# Substitutions in a minibinder against a Pigmentiphaga glyoxalase-family protein

The target is a Pigmentiphaga protein of the glyoxalase/bleomycin resistance protein/dioxygenase superfamily, possibly a single domain of it. The site spans several β-strands and the loops and helices around them.

Target sequence: MYKVRGRRMHSVHMTRHIPTMAQPLLGKLRHISLSVKDIEETARFYEQAFGMFRVRQSSVAVMMSDGVVSLAIISSTKNPNAEEREGLHHMGFLIGEMEDAAERVLGAGAEYHGQINGVGKGPATERKYRDPNGVVFDIVTREHAERVWCLPQIV

Starting binder, 80 residues: SKKLLKKFEKEMDKLEDLQEEYKDEGLFFKSSQGVFYDPNSKNPKQIKIAKQIDKVYDLLFKLKDNGDSKYDDFVEEMFN

Backbone model:
Amino acid sequence: MYKVRGRRMHSVHMTRHIPTMAQPLLGKLRHISLSVKDIEETARFYEQAFGMFRVRQSSVAVMMSDGVVSLAIISSTKNPNAEEREGLHHMGFLIGEMEDAAERVLGAGAEYHGQINGVGKGPATERKYRDPNGVVFDIVTREHAERVWCLPQIV
Amino acid sequence: SKKLLKKFEKEMDKLEDLQEEYKDEGLFFKSSQGVFYDPNSKNPKQIKIAKQIDKVYDLLFKLKDNGDSKYDDFVEEMFN
Repeated sequence: MYKVRGRRMHSVHMTRHIPTMAQPLLGKLRHISLSVKDIEETARFYEQAFGMFRVRQSSVAVMMSDGVVSLAIISSTKNPNAEEREGLHHMGFLIGEMEDAAERVLGAGAEYHGQINGVGKGPATERKYRDPNGVVFDIVTREHAERVWCLPQIV
Repeated sequence: SKKLLKKFEKEMDKLEDLQEEYKDEGLFFKSSQGVFYDPNSKNPKQIKIAKQIDKVYDLLFKLKDNGDSKYDDFVEEMFN
């Protein structure tokens, strides 16, 4: 049993055999965001259809998970990041180290997203980019994925 | 209106005080998509900060509807 309020043992689902040379975590898709008109009805749909559960919320968003992926349901009209548009909004990738990953995504052709403001707010645990087709994505550290997306030891 | 802005600023100050008082207790979370809380908890502290978070959001969107020039600054604080 994993620790939520007590001692927990062990889970062996976390990793398979790793090659003898350690491989850095380059990135794993772990977050999807949907922009919708009615966040509560949408959250109930994913609860009913797929058994997803709520991990965080407010009146402008419901963050859900299935234990592997974080699904954020944001209000198209109340969340300014939705830009009053509906549909798939962005993706998020868990990475190993922020500066290394930032260099890799830029080197691969990503464009820094003008809304990410790491400049005045210290090192972010989340940074935003556009891929070469303009699709928005975030890169996040493990600390962010564990605390905010509630994706504990799933690698 | 000036009255709405003053009310928002008061409620935002209360939220900031709760965030400082409850820091490291895991009762609120911030991301680029806003400030959030655990909806499953019956902890009175959790309920208190959750209500304050949602009250601040309600007032923020009333400021938007009124075209208040400070809306963008507050959005930056809430949706950083």

Every structure and binding outcome here was predicted by computation, and none was measured in an assay.

The binder met the site with a long loop and its second and third helices. Each design was made from the running best and compared with it. Substitutions always refer to the binder.

## Lys30→Arg

Lys30→Arg, in the long loop, improved predicted binding and was carried forward. Lysine had only grazed target Val148, and arginine grazed target His144 as well. Both side chains are positive, and such faint contacts do not explain the gain.

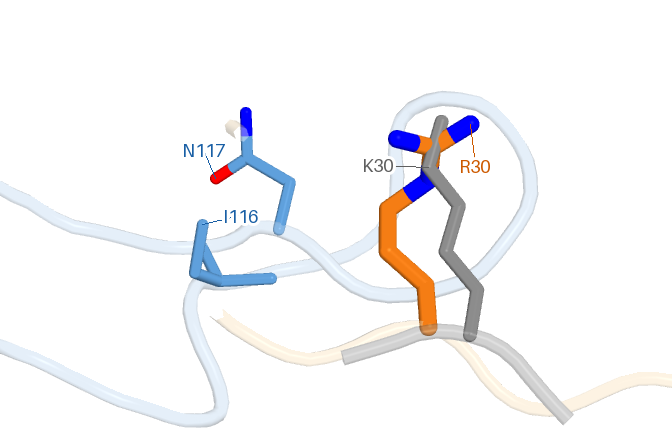
Lys30→Arg near target Ile116 and Asn117, with the old side chain gray, the new one orange and target residues blue. The close-ups each come from a single predicted structure, whose polar contacts are dashed; some don't hold up in repeat predictions, and the text doesn't count them.

## Gln33→Glu

Gln33→Glu, also in the loop, was predicted to stabilize the complex and joined the running best. Glutamine had packed against target His90. Glutamate hydrogen-bonded to target His31 and His90, added packing against target Ala72 and Ile74, and kept the backbone hydrogen bond to target Asn79. Binder Ser32 also gained a hydrogen bond to target Asp138. A carboxylate is a strong acceptor, which probably suited the histidines better than an amide did.

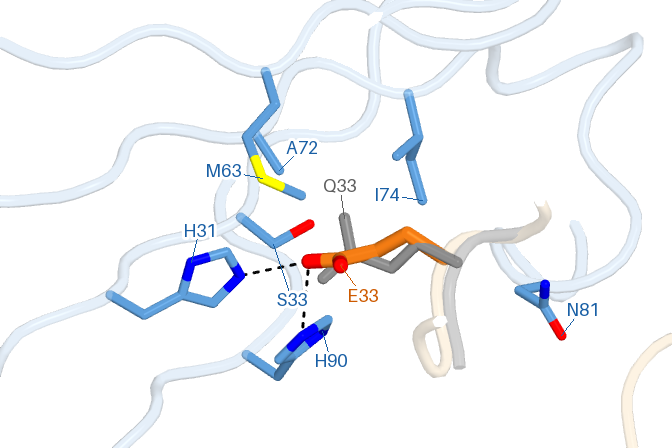
Gln33→Glu among target His31, Ser33, Met63, Ala72, Ile74, Asn81 and His90.

## Tyr37→Asn

Predicted binding was sharply reduced by Tyr37→Asn. This loop position kept its backbone pairing with target Gln57, and asparagine added a side-chain hydrogen bond to that backbone. However, the tyrosine's packing against target Gln57 and Ser58 disappeared. A small amide apparently could not replace the broad surface of the ring.

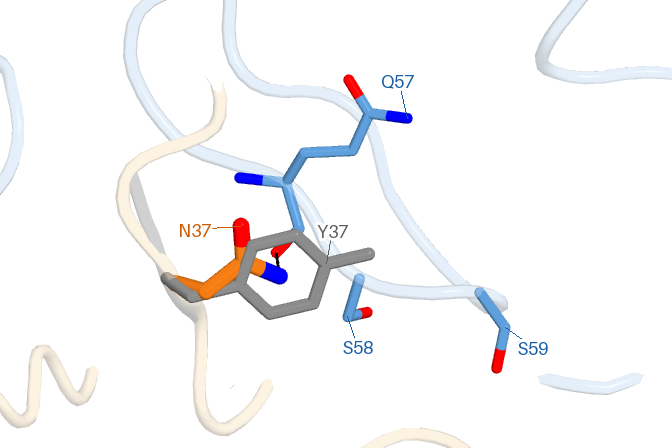
Tyr37→Asn beside target Gln57, Ser58 and Ser59.

## Asp54→Asn

Asp54→Asn, in the second helix, left predicted binding unchanged and was not kept. Like aspartate, asparagine packed against target Ser59 and hydrogen-bonded to its backbone. The negative charge therefore seemed dispensable.

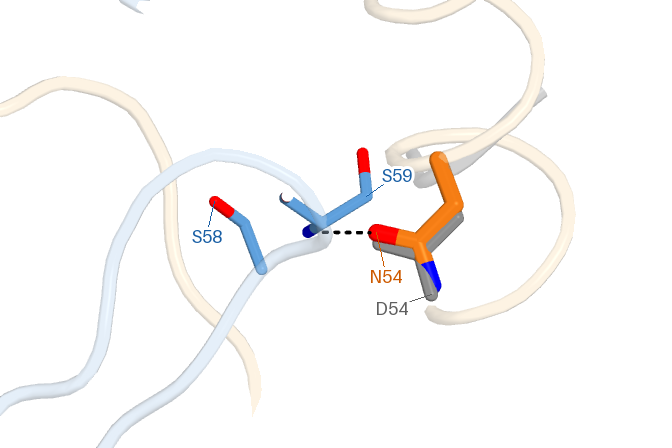
Asp54→Asn beside target Ser58 and Ser59.

## Tyr37→Asp

Tyr37→Asp was predicted to destabilize the complex greatly. The backbone pairing with target Gln57 survived, but the ring's packing did not. Binder Asn40 also lost its hydrogen bond to the backbone of target Arg54, and binder Tyr57 came away from target Ser58. Since neutral asparagine had also fared badly, the missing ring was a likelier cause than the added charge.

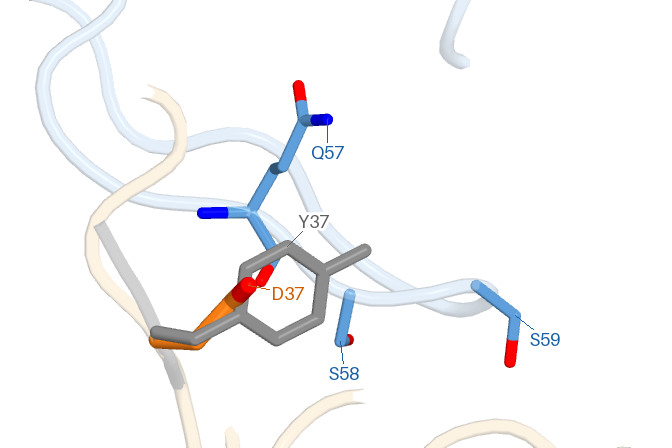
Tyr37→Asp beside target Gln57, Ser58 and Ser59.

## Arg30→Lys

With the reversion Arg30→Lys, predicted binding stayed about the same, and arginine was retained. Arginine had brushed target Gly120, Lys121, His144 and Val148, whereas lysine packed against target Val119. Arginine's earlier advantage thus did not reappear with binder Glu33 present, which cautions against reading much into it.

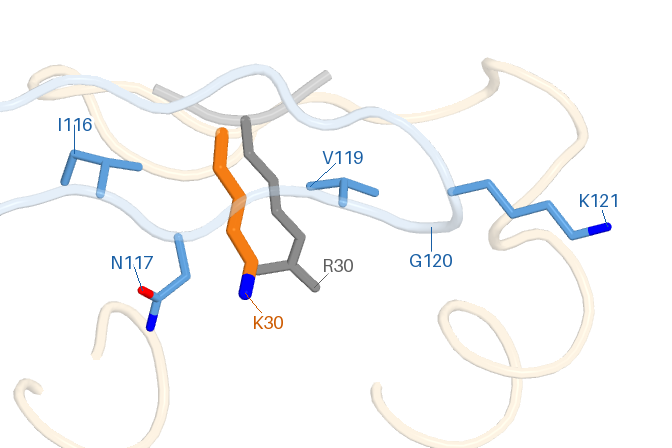
Arg30→Lys near target Ile116, Asn117, Val119, Gly120 and Lys121.

## Phe29→Met and Tyr37→Asn

Together, Phe29→Met and Tyr37→Asn greatly reduced predicted binding. In the loop, phenylalanine had packed against target Arg56 and Arg147. Methionine left Arg56 and lay against target Thr125, His144, Arg147 and Val148. Asparagine again preserved the backbone pairing with target Gln57 without the ring's packing. Tyr37→Asn had caused a large drop alone, so methionine's own effect was unclear.

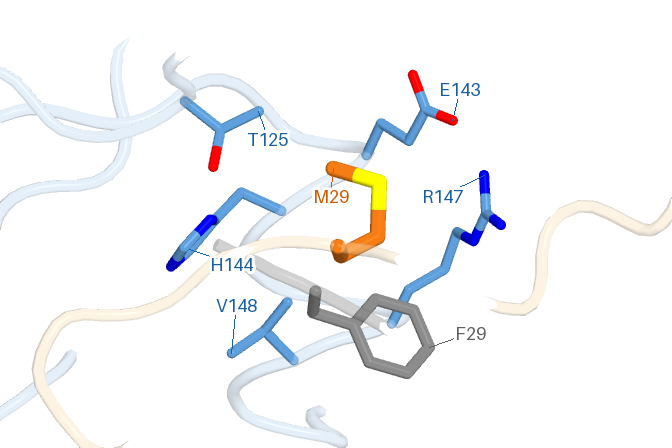
Phe29→Met near target Thr125, Glu143, His144, Arg147 and Val148, with the old binder laid onto the new pose.

## Arg30→Gln

Arg30→Gln made no real difference to predicted binding and was set aside. Glutamine, like arginine, only skimmed the target, here at Pro123, His144 and Val148. The pose shifted, and binder Ser32 lost its hydrogen bond to target Asp138. Position 30 did not appear to require a positive charge.

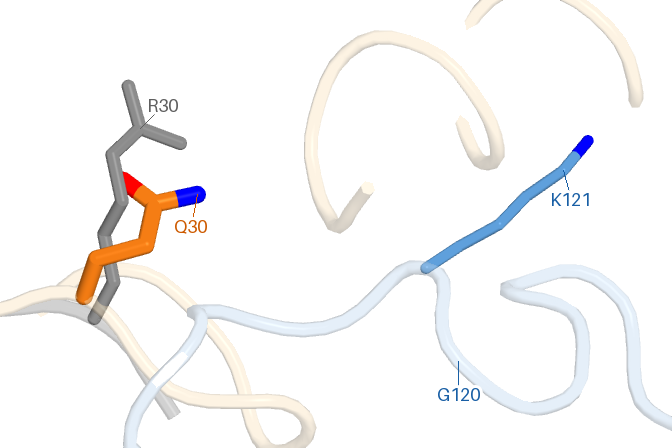
Arg30→Gln near target Gly120 and Lys121.

## Asp58→Gln

Predicted binding was unchanged by Asp58→Gln in the second helix, so aspartate stayed. It had made only slight contact with target Ser59, and glutamine made no lasting contact at all. There was probably little to lose here.

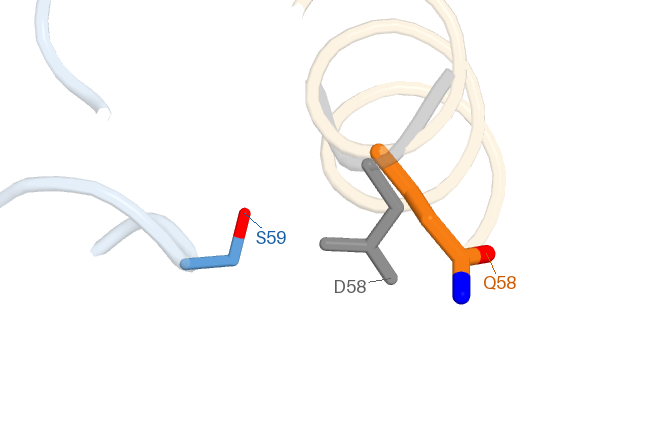
Asp58→Gln near target Ser59.

## Asn80→Gln

Asn80→Gln, at the binder's C-terminus, was predicted neither to stabilize nor to destabilize the complex, and was not adopted. Asparagine had loosely touched target Asn81 and the stretch from Gln115 to Asn117. Glutamine formed a backbone-to-backbone hydrogen bond with target Asn117, while binder Ser32 lost its bond to target Asp138. These changes may have cancelled, or both may have been minor.

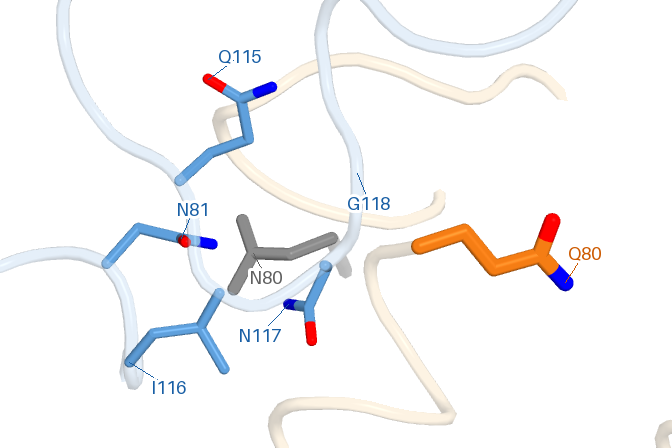
Asn80→Gln near target Asn81, Gln115, Ile116, Asn117 and Gly118.

## Phe29→Leu and Glu33→Gln

A large reduction in predicted binding followed Phe29→Leu with Glu33→Gln. Leucine preserved the packing against target Arg56 and Arg147. Glutamine, however, lost the hydrogen bonds to target His31, His90 and Asn79 and sat only loosely in the pocket. Binder Ser32 also lost its bonds to the backbone of target Glu126 and to target Asp138. The contacts and the earlier gain from glutamate implicated position 33, although a contribution from leucine could not be excluded.

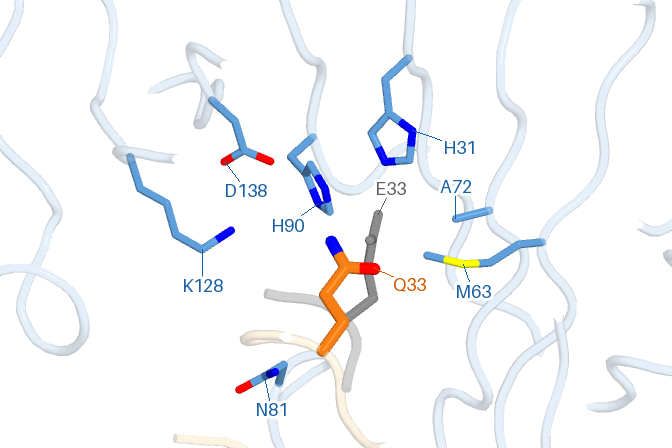
Glu33→Gln among target His31, Met63, Ala72, Asn81, His90, Lys128 and Asp138.

## Pro39→Leu

Pro39→Leu was predicted to destabilize the complex. Leucine kept proline's packing along target Val55, Arg56 and Gln57 and reached target Arg54 too, while binder Asp38 gained a salt bridge to target Arg56. Against that, binder Asn40 lost its hydrogen bond to the backbone of target Arg54, and binder Tyr57 left target Ser58. Proline restricts the backbone, and it may have held the loop in a shape worth more than the new contacts.

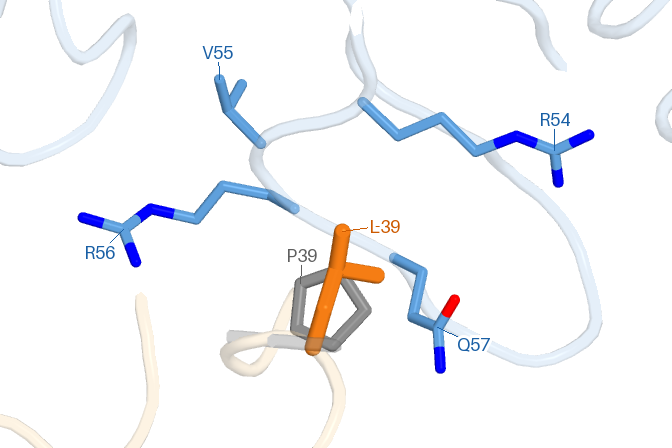
Pro39→Leu along target Arg54, Val55, Arg56 and Gln57.

## Phe36→Leu and Tyr57→Phe

Combining Phe36→Leu in the loop with Tyr57→Phe in the second helix improved predicted binding, and both entered the running best. Leucine still packed against target Arg56, Gln57 and Met63, though no longer against target Ala61. Phenylalanine covered target Ser58 and Val60 as tyrosine had, suggesting that the hydroxyl was unnecessary. Binder Asp58 gained a hydrogen bond to target Ser59, while binder Glu33 lost its packing against target His90. The contacts did not clearly explain the gain, and neither substitution was tried alone.

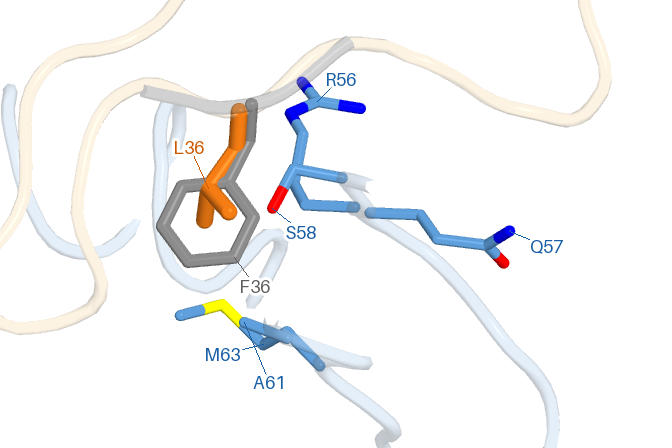
Phe36→Leu beside target Arg56, Gln57, Ser58, Ala61 and Met63.

## Ser31→Phe and Leu60→Ile

Ser31→Phe with Leu60→Ile severely reduced predicted binding, and the binder could no longer be placed reliably on the target. The loop serine had lightly touched target Ile116, Glu126 and Val148, and the leucine in the second helix had grazed target Pro80. A bulky ring may have crowded the loop, or β-branched isoleucine may have disturbed the helix. Without a trustworthy pose or separate variants, the cause remained open.

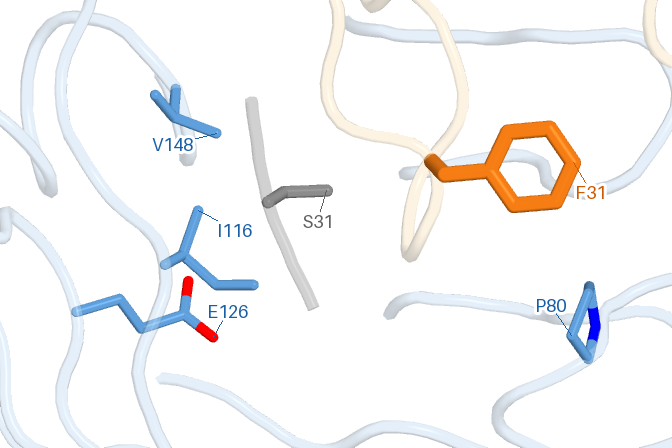
Ser31→Phe near target Pro80, Ile116, Glu126 and Val148, with the variant laid onto the earlier design's pose.

## Asp54→Ala

Asp54→Ala was predicted to destabilize the complex markedly. Alanine cannot make aspartate's side-chain hydrogen bond to the backbone of target Ser59, and it scarcely reached that residue. Farther away, binder Ser32 lost a hydrogen bond to target Glu126, and binder Glu33 lost its bond to target His31. Given that asparagine had been tolerated, a short hydrogen-bonding side chain here probably helped seat the whole binder.

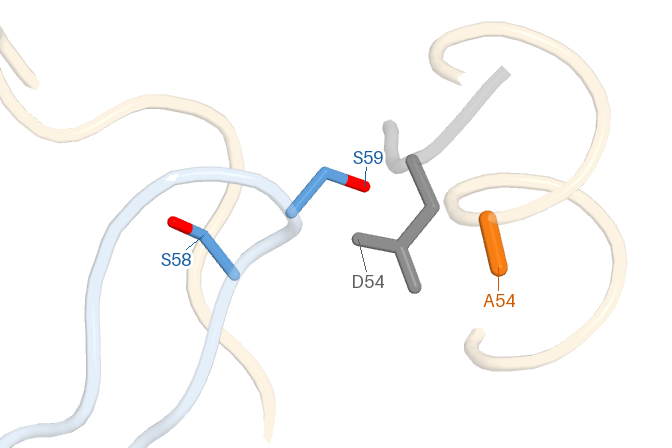
Asp54→Ala beside target Ser58 and Ser59.

## Glu33→His and Leu36→Gln

Predicted binding was strongly reduced when Glu33→His was paired with Leu36→Gln. Histidine still packed against target Ala72 and Ile74, but the hydrogen bonds to target His31, His90 and Asn79 were gone. Glutamine stayed against target Arg56 and Gln57 but lost leucine's hydrophobic contact with target Met63. Either loss could have mattered, and this design could not separate them.

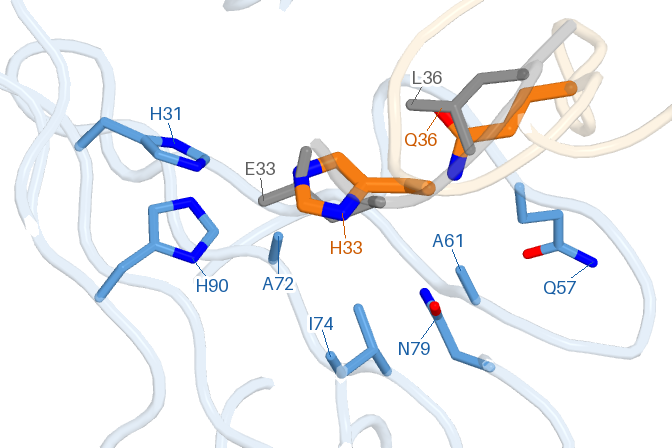
Glu33→His and Leu36→Gln near target His31, Gln57, Ala61, Ala72, Ile74, Asn79 and His90.

## Glu33→Phe

Glu33→Phe reduced predicted binding. The ring packed against target His31, Met63, Ala72, Ile74 and His90, and the backbone bond to target Asn79 held. Phenylalanine could not reproduce glutamate's hydrogen bonds to the histidines, though, and binder Ser32 lost a bond to target Glu126. Filling the pocket seemed to be insufficient without satisfying its polar groups.

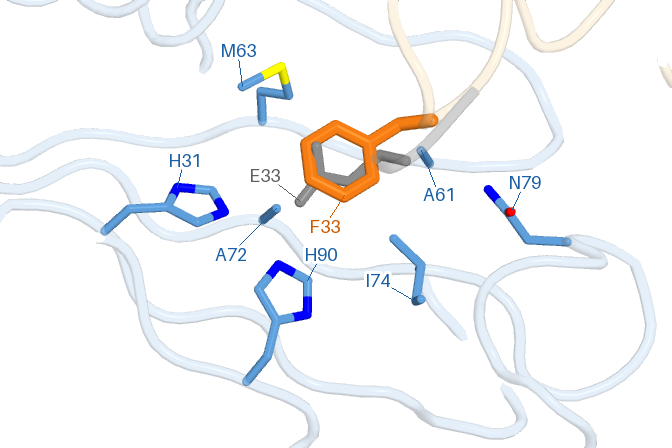
Glu33→Phe among target His31, Ala61, Met63, Ala72, Ile74, Asn79 and His90.

## Asp58→Glu

After Asp58→Glu, predicted binding was essentially unchanged, and aspartate remained. The longer glutamate gave up the hydrogen bond to target Ser59 and found no stable partner. That bond apparently contributed little, in contrast to the one from binder Asp54.

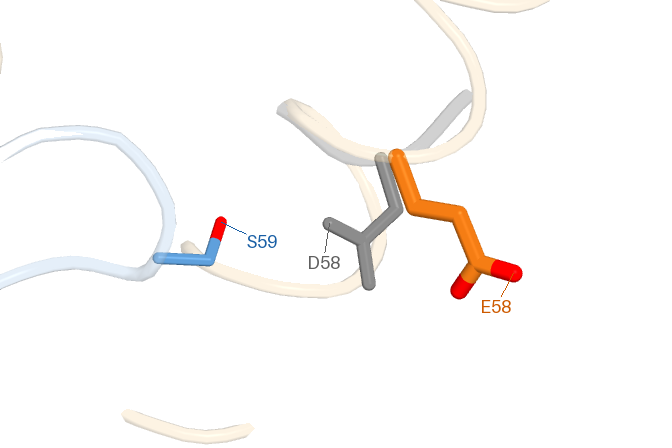
Asp58→Glu near target Ser59.

## Arg30→Glu

The charge reversal Arg30→Glu was predicted to destabilize the complex and was discarded. In the running best, arginine packed against target Val119, whereas glutamate merely brushed target Arg147. Binder Phe28 and Phe29 also lost their packing against target Val119 and Val148, respectively. Since lysine and glutamine had been tolerated earlier, the negative charge may have unsettled this part of the loop, although no specific repulsion was evident.

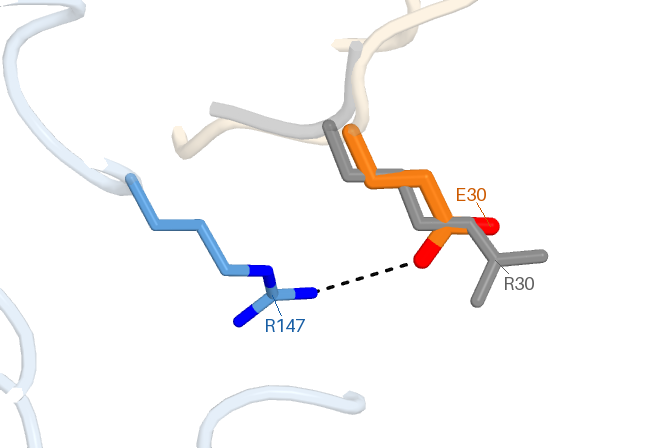
Arg30→Glu near target Arg147, with the old binder laid onto the new pose.

## What the predictions favor against this target

The best design overall carried Lys30→Arg, Gln33→Glu, Phe36→Leu and Tyr57→Phe. Its predicted binding was greatly improved over the start, and its interface was modelled with confidence.

Final binder: SKKLLKKFEKEMDKLEDLQEEYKDEGLFFRSSEGVLYDPNSKNPKQIKIAKQIDKVFDLLFKLKDNGDSKYDDFVEEMFN

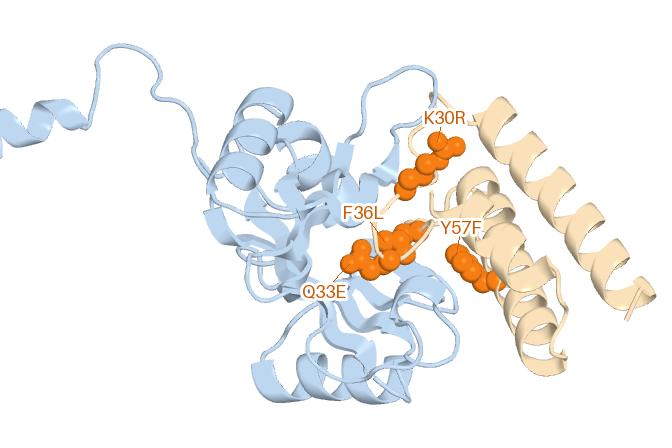
The final complex, with the target pale blue, the binder pale orange and the side chains that differ from the start as orange spheres.

The predictions favor glutamate at binder position 33, hydrogen-bonding to target His31 and His90 while lying against target Met63, Ala72 and Ile74. They also favor tyrosine at 37 to cover target Gln57 and Ser58, proline at 39, and aspartate or asparagine at 54 to engage the backbone of target Ser59. Leucine at 36 and phenylalanine at 57 are favored as a pair, supplying hydrophobic contact with target Met63 and Val60.

Binder Ser32 hydrogen-bonded to target Asn81, Glu126 and Asp138, binder Lys64 formed a salt bridge with target Glu84, and binder Val75 and Phe79 packed against target Pro80. These were never varied, so their importance is untested. Binder positions 58 and 80 tolerated the polar replacements tried, and position 30 accepted arginine, lysine or glutamine.

The predictions argue against small polar residues at binder position 37, glutamine or phenylalanine at 33, leucine at 39, alanine at 54 and glutamate at 30. Histidine at 33, glutamine at 36, phenylalanine at 31 and isoleucine at 60 are suspect, but appeared only in pairs. Overall, the modelled site favors matched hydrogen-bond partners and preserved packing over added bulk.